# Nanobody design against a RelE/StbE family toxin

The target is a type II toxin-antitoxin system mRNA interferase toxin of the RelE/StbE family, from the Patescibacteria group.

Target sequence: MRLYFTSHFRRVFKQRCRKNQKLKIKIDRQIDLFQNNISHQSLRVHKLKGERINESAFWIEGNLRIVFVKDKQDLILTDIITHDEY

Starting nanobody, numbered sequentially along the chain: QVKLEESGGGSVQAGGSLRLSCAASGHTDGIYFRGWFRQVPGKEREGVARIFIDIDIAWYADSVRDRFTISQDNAKNTVYLQMNSLKLEDTAIYYCTLVYEDQDPTDESNLVWGQGTQVTVSS

Predicted structure:
Amino acid sequence: MRLYFTSHFRRVFKQRCRKNQKLKIKIDRQIDLFQNNISHQSLRVHKLKGERINESAFWIEGNLRIVFVKDKQDLILTDIITHDEY
Amino acid sequence: QVKLEESGGGSVQAGGSLRLSCAASGHTDGIYFRGWFRQVPGKEREGVARIFIDIDIAWYADSVRDRFTISQDNAKNTVYLQMNSLKLEDTAIYYCTLVYEDQDPTDESNLVWGQGTQVTVSS
Repeated sequence: MRLYFTSHFRRVFKQRCRKNQKLKIKIDRQIDLFQNNISHQSLRVHKLKGERINESAFWIEGNLRIVFVKDKQDLILTDIITHDEY
Repeated sequence: QVKLEESGGGSVQAGGSLRLSCAASGHTDGIYFRGWFRQVPGKEREGVARIFIDIDIAWYADSVRDRFTISQDNAKNTVYLQMNSLKLEDTAIYYCTLVYEDQDPTDESNLVWGQGTQVTVSS
């Protein structure tokens, strides 16, 4: 599986991790786990509902999730959201 | 125009380590990812590792995961590939690469390539 990040994801990532090294470390770990085993229990991977039904998310910490789309051999990370933003 | 200069290749016994370096000069703004491909003679090039420059996040091929580490030094416009626990099957020509943010990264014709550096792992 190849990994890509949208421009939107990269902007949100930089905003959320500004002066928050602990969050960056946690995101790095969860992305590494996601790459190794997309079905790992700790990721809590699930499809989104409603208008975002073509998107999935995996858990980072607390209320934070990463939104992604799987396209054949590609994993495209598109957003970082809270559970309330579903 | 960007220039890529690889260094750090060579010969090592199985189980050993090498560190590859790739310095970029020229047009170094707006880079999406930098990375490494490798090629065994007679086979297709394969992606080894990528680092997404602006977020400092890495991707690894399954065959090298947990043995190789990609990193960057932005002050030197240089990326590194630390290769640990080397195996015979890691023997290849290693090419550093980059792609710009305004190009489709899934189209390999958009990658910029270095000249390659030989890595040879022997028993």

All structures and outcomes here are model predictions, and experiments might show different effects on binding.

## 1. I55Y

I55Y, in the binder's CDR2, was strongly disfavored by the calculation relative to the starting design. The isoleucine had rested against target F5, R10 and F13, whereas the tyrosine candidate could not be placed reliably. This spot may not accommodate a large ring.

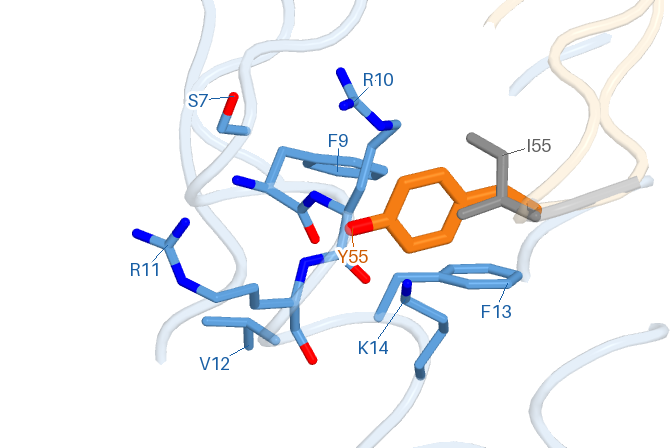
I55Y laid onto the earlier pose, with the old side chain gray, the new one orange and target residues, including R10, F13 and K14, blue. The close-ups each come from a single predicted structure, whose polar contacts are dashed; the description keeps to bonds found in a majority of the models.

## 2. D104P

The calculation strongly favored D104P in CDR3, and this candidate became the template for further mutations. Neither residue touched the target consistently, so contacts do not explain the gain. Proline restricts the backbone and may have steadied the loop, though removing the charge could also have mattered.

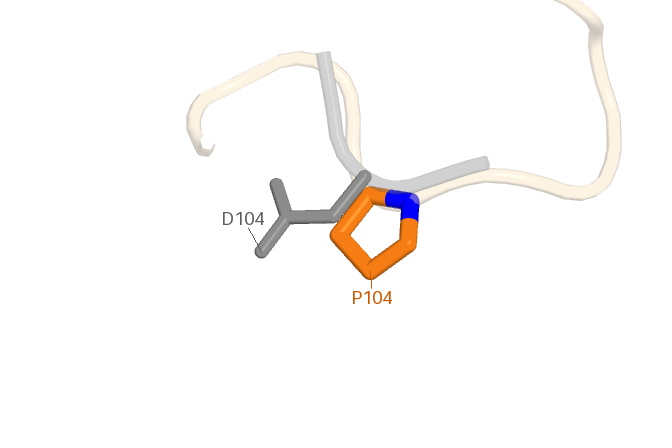
D104P, with no target residue near enough to draw.

## 3. Y32W/I57L

Y32W/I57L was strongly disfavored. In the template, Y32 of CDR1 hydrogen-bonded to the backbone of target F5 and leaned on R10, while I57 of CDR2 lay against target F5 and F13. The candidate had no dependable binding geometry. Tryptophan lacks the hydroxyl and leucine branches differently, but their effects could not be separated.

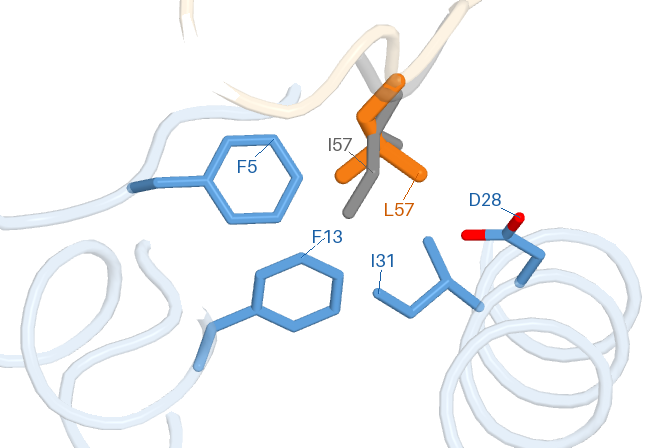
I57L laid onto the earlier pose, near target F5, F13 and I31.

## 4. I55W

Like tyrosine before it, I55W was strongly disfavored by the calculation. Isoleucine's fit against target F5, R10 and F13 gave way to an uncertain placement of the binder, suggesting that hydrophobicity needs the appropriate shape here.

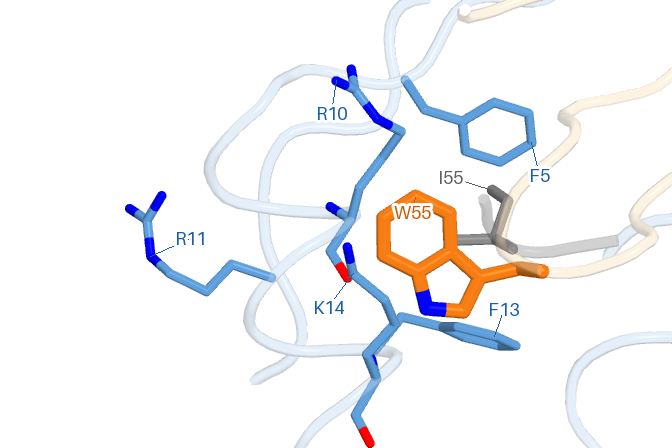
I55W laid onto the earlier pose, near target F5, R10 and F13.

## 5. D54S

The calculation disfavored D54S in CDR2. Aspartate had formed salt bridges with target R10 and K14, which the neutral serine only grazed. Binder E108 also lost its salt bridge to target R2, although binder Y32 gained contact with target Y4. The basic pair probably needs a negative partner.

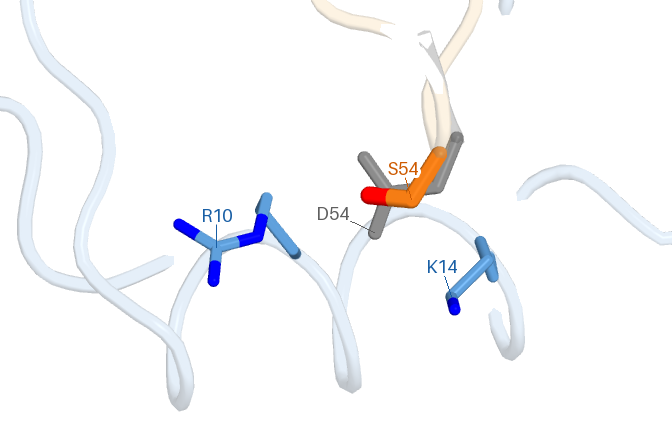
D54S beside target R10 and K14.

## 6. W59Y

W59Y, also in CDR2, was disfavored. Tyrosine kept the hydrogen bond to the backbone of target M1 and still touched Q35, but lost tryptophan's contact with L3 and hydrogen bond to Q35. New links from binder P105 to target Y4 and from binder T106 to target D74 apparently did not make up for the smaller ring.

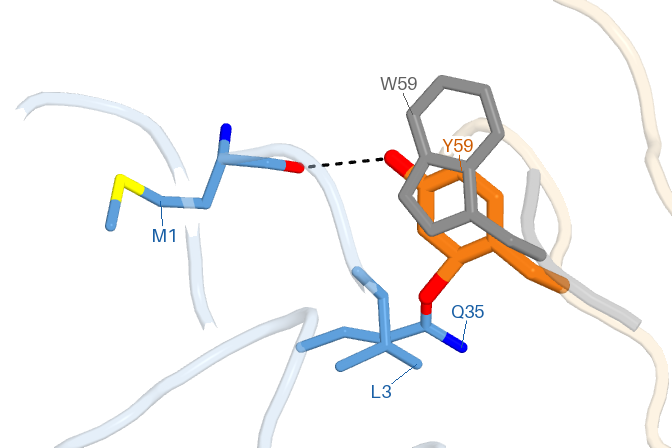
W59Y with target M1, L3 and Q35.

## 7. P105Q

P105Q in CDR3 made little difference to the calculation and was not kept. Proline had sat against target Y4, while glutamine only brushed Y4, F5 and R10. Binder Y32 gained contact with target Y4 and binder W59 lost packing against target Q35, so small changes may have balanced out.

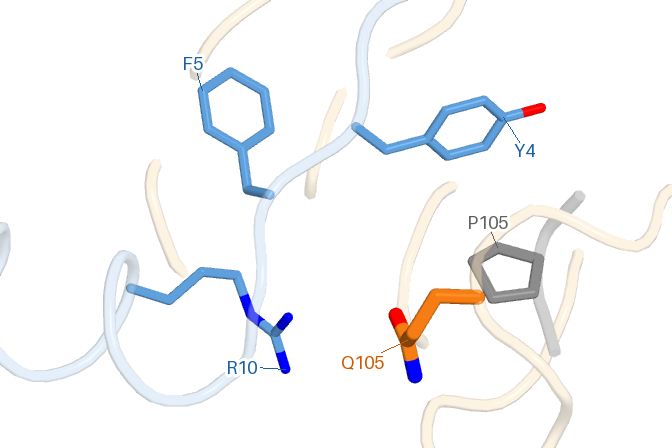
P105Q near target Y4, F5 and R10.

## 8. Y32F

The calculation disfavored Y32F. The ring still lay against target R10, but the hydrogen bond to the backbone of target F5 disappeared. Since the mutation removes only a hydroxyl, that bond probably mattered more than the contact binder F33 gained with target Y4.

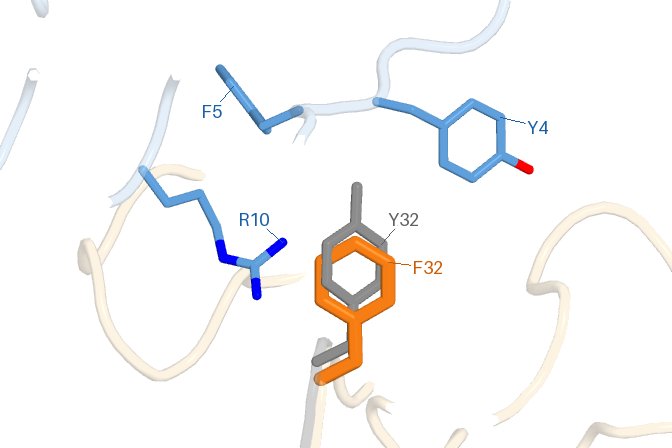
Y32F with target Y4, F5 and R10.

## 9. P105I

P105I was favored by the calculation and joined D104P in the template. Like proline, isoleucine rested on target Y4, which binder R50 now also packed against. Framework R65 traded a salt bridge with target D32 for a hydrogen bond to target Q35. A branched hydrophobic group may cover the Y4 ring better than proline or polar glutamine.

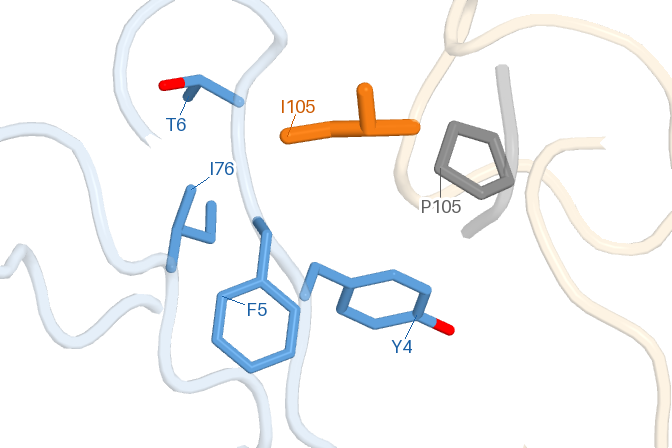
P105I among target Y4, F5, T6 and I76.

## 10. D54E

Despite conserving the charge, D54E was strongly disfavored. Glutamate kept the salt bridges to target R10 and K14 and added packing against K14, while binder R50 lost its packing against target Y4. These contacts hardly explain so large a setback. Together with D54S, the result suggests that length matters as well as charge.

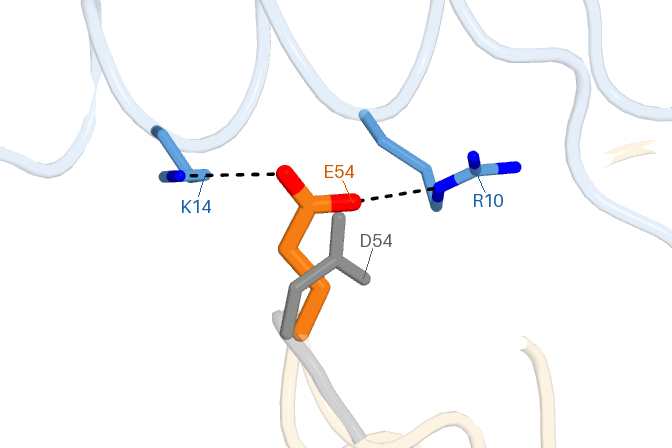
D54E beside target R10 and K14.

## 11. T106A/E108Y

The CDR3 pair T106A/E108Y was disfavored by the calculation. Threonine had nestled against target Y4 and I76, whereas alanine scarcely reached Y4 and D74. At binder position 108, a salt bridge to target R2 became a hydrogen bond. Binder Y32 gained contact with target Y4, and binder R65 lost its bond to target Q35. Either mutation could have been responsible.

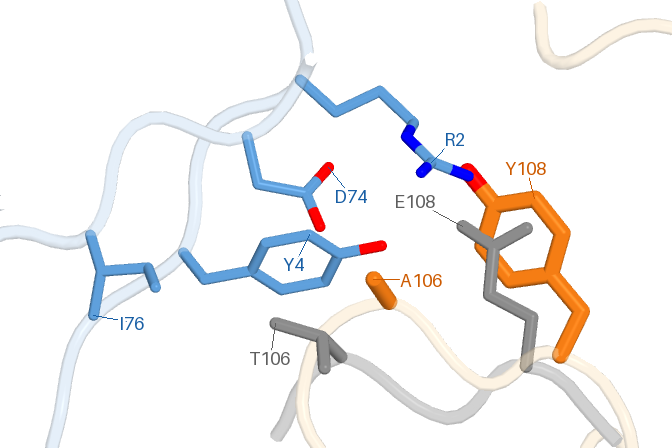
T106A/E108Y with target R2, Y4, D74 and I76.

## 12. G30N

The calculation was essentially indifferent to G30N in CDR1, and the template kept glycine. Neither residue made lasting contact with the target, which may explain the tolerance.

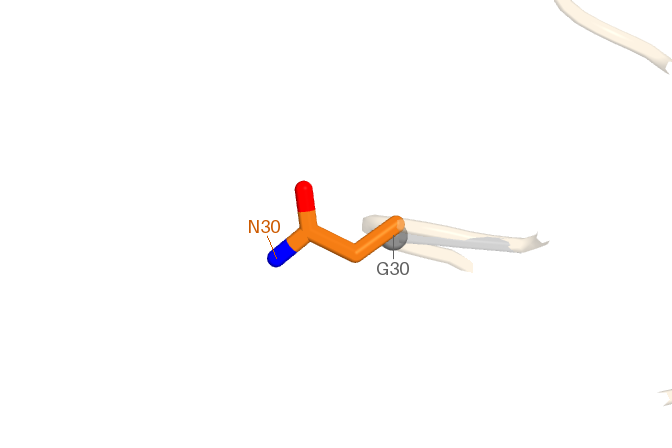
G30N, with no target residue within drawing range.

## 13. R50N

R50N in CDR2 was strongly disfavored. Arginine had hydrogen-bonded to and lain against target Y4, though it also sat near the like charge of target R2. With asparagine, no trustworthy complex emerged. Reaching Y4 was probably worth more than relieving any repulsion.

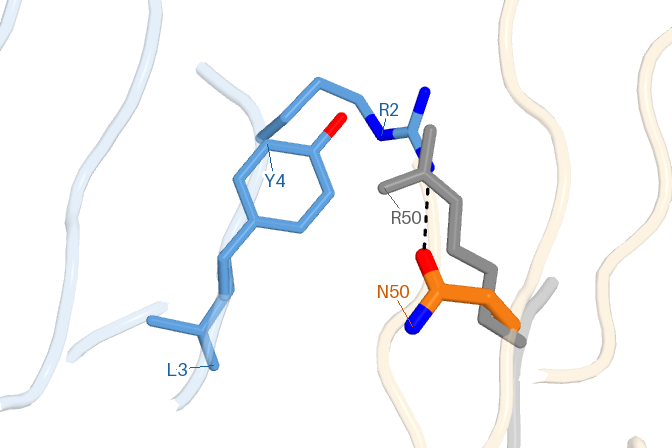
R50N near target R2, L3 and Y4.

## 14. F52I

The calculation disfavored F52I in CDR2. Phenylalanine had touched both target Y4 and F5, but isoleucine kept only F5. Binder R50 lost its hydrogen bond to Y4 and its proximity to target R2, while binder I55 gained contact with target K14. The broad ring seemed to span the strand and help position R50.

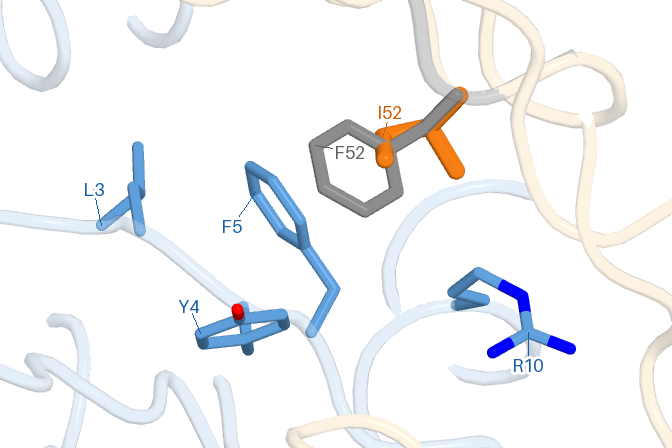
F52I with target L3, Y4, F5 and R10.

## 15. R34M/V99A

R34M/V99A, in CDR1 and CDR3 respectively, was favored, and both mutations entered the template. Neither position steadily contacted the target before or after. Elsewhere, the backbone of binder D56 gained a hydrogen bond to target K24 and binder I105 reached target T6, while binder R50 lost packing against target Y4. The loops may have settled differently, but neither mutation can be credited alone.

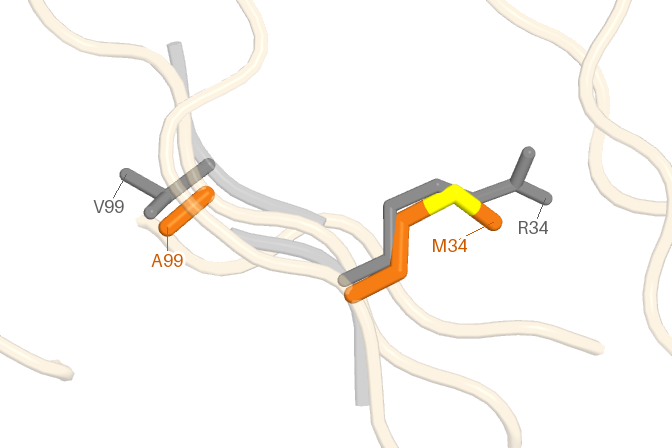
R34M/V99A, with no target residue close enough to show.

## 16. Y32E/I105P

Y32E/I105P was strongly disfavored by the calculation. Glutamate only skimmed target F5 and R10, losing tyrosine's hydrogen bond and ring contact. The restored proline touched target Y4 and bonded to it through the backbone, but missed T6. Binder T106 lost target I76 and binder E108 lost a hydrogen bond to Y4, while binder F33 and E101 gained packing against Y4 and R10, respectively. Earlier candidates supported both Y32 and I105, so both mutations may have contributed.

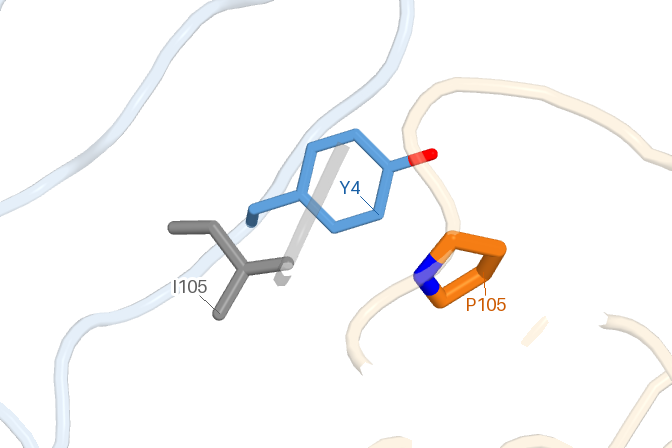
I105P near target Y4, with the old binder laid onto the new pose.

## 17. A58G

A58G in CDR2 came out about neutral and was not adopted. Its hydrogen bond to target Q35 survived, as befits a bond made by the binder's backbone. The link between binder D56 and target K24 vanished at little apparent cost.

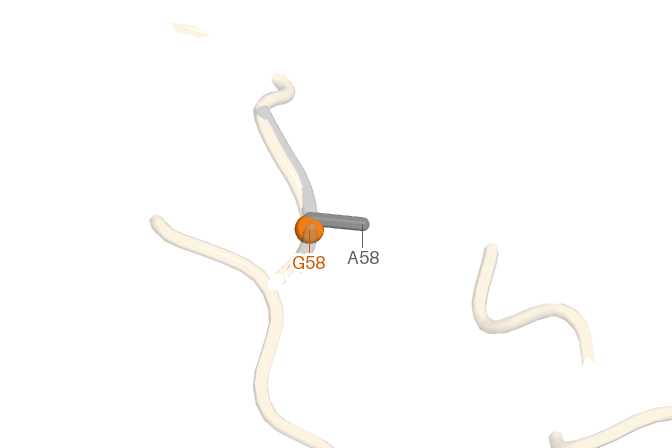
A58G, with no target residue near enough to appear.

## 18. I55P

The calculation strongly disfavored I55P. In place of isoleucine's contacts with target F5, R10 and F13, it returned no reliable arrangement. Proline may have distorted CDR2 or filled the space poorly. As with the aromatic replacements, a mismatch in shape was a plausible cause.

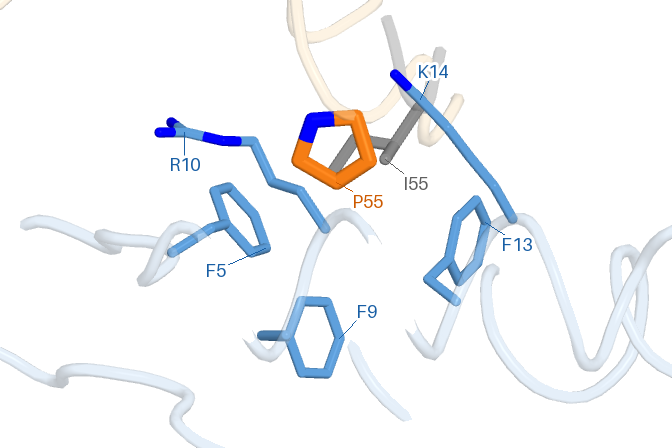
I55P near target F5, R10, F13 and K14.

## What the predictions favor

The best design carried R34M/V99A/D104P/P105I. It was strongly favored over the start and had a confidently predicted interface.

Final sequence: QVKLEESGGGSVQAGGSLRLSCAASGHTDGIYFMGWFRQVPGKEREGVARIFIDIDIAWYADSVRDRFTISQDNAKNTVYLQMNSLKLEDTAIYYCTLAYEDQPITDESNLVWGQGTQVTVSS

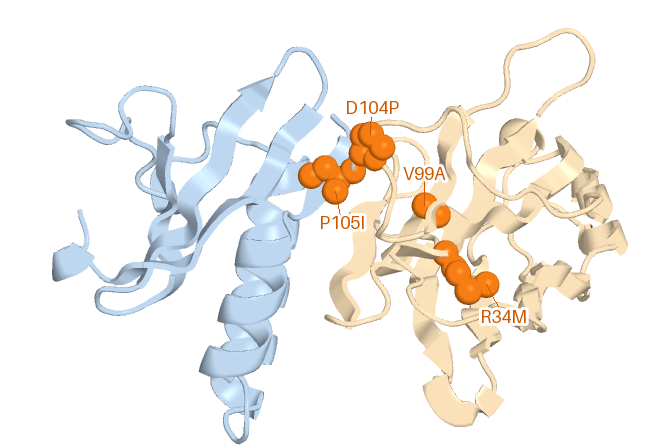
The final complex, with the target pale blue, the binder pale orange and side chains that differ from the start as orange spheres.

Along the target's first strand, the predictions favor aromatic and hydrophobic coverage combined with hydrogen bonds. Binder Y32 bonds to the F5 backbone, F52 spans Y4 and F5, and the long R50 reaches Y4. The large W59 ring covers R2 and L3 and bonds to the M1 backbone. Binder I105 and T106 add compact, branched side chains against Y4.

On the target's helices, they favor isoleucine at binder position 55 against F13, with I57 alongside, and a short acid at position 54 facing R10 and K14. Binder E101 and E108 supply further negative charge opposite target R10 and R2, although neither was tested alone.

The predictions argue against aromatic rings or proline at binder position 55, a neutral or longer residue at 54, smaller side chains at 50, 52 and 59, and loss of the hydroxyl at 32. The gains came from position 105 and from residues without steady target contact, so this target appears to reward keeping the central contacts and tuning the loops around them.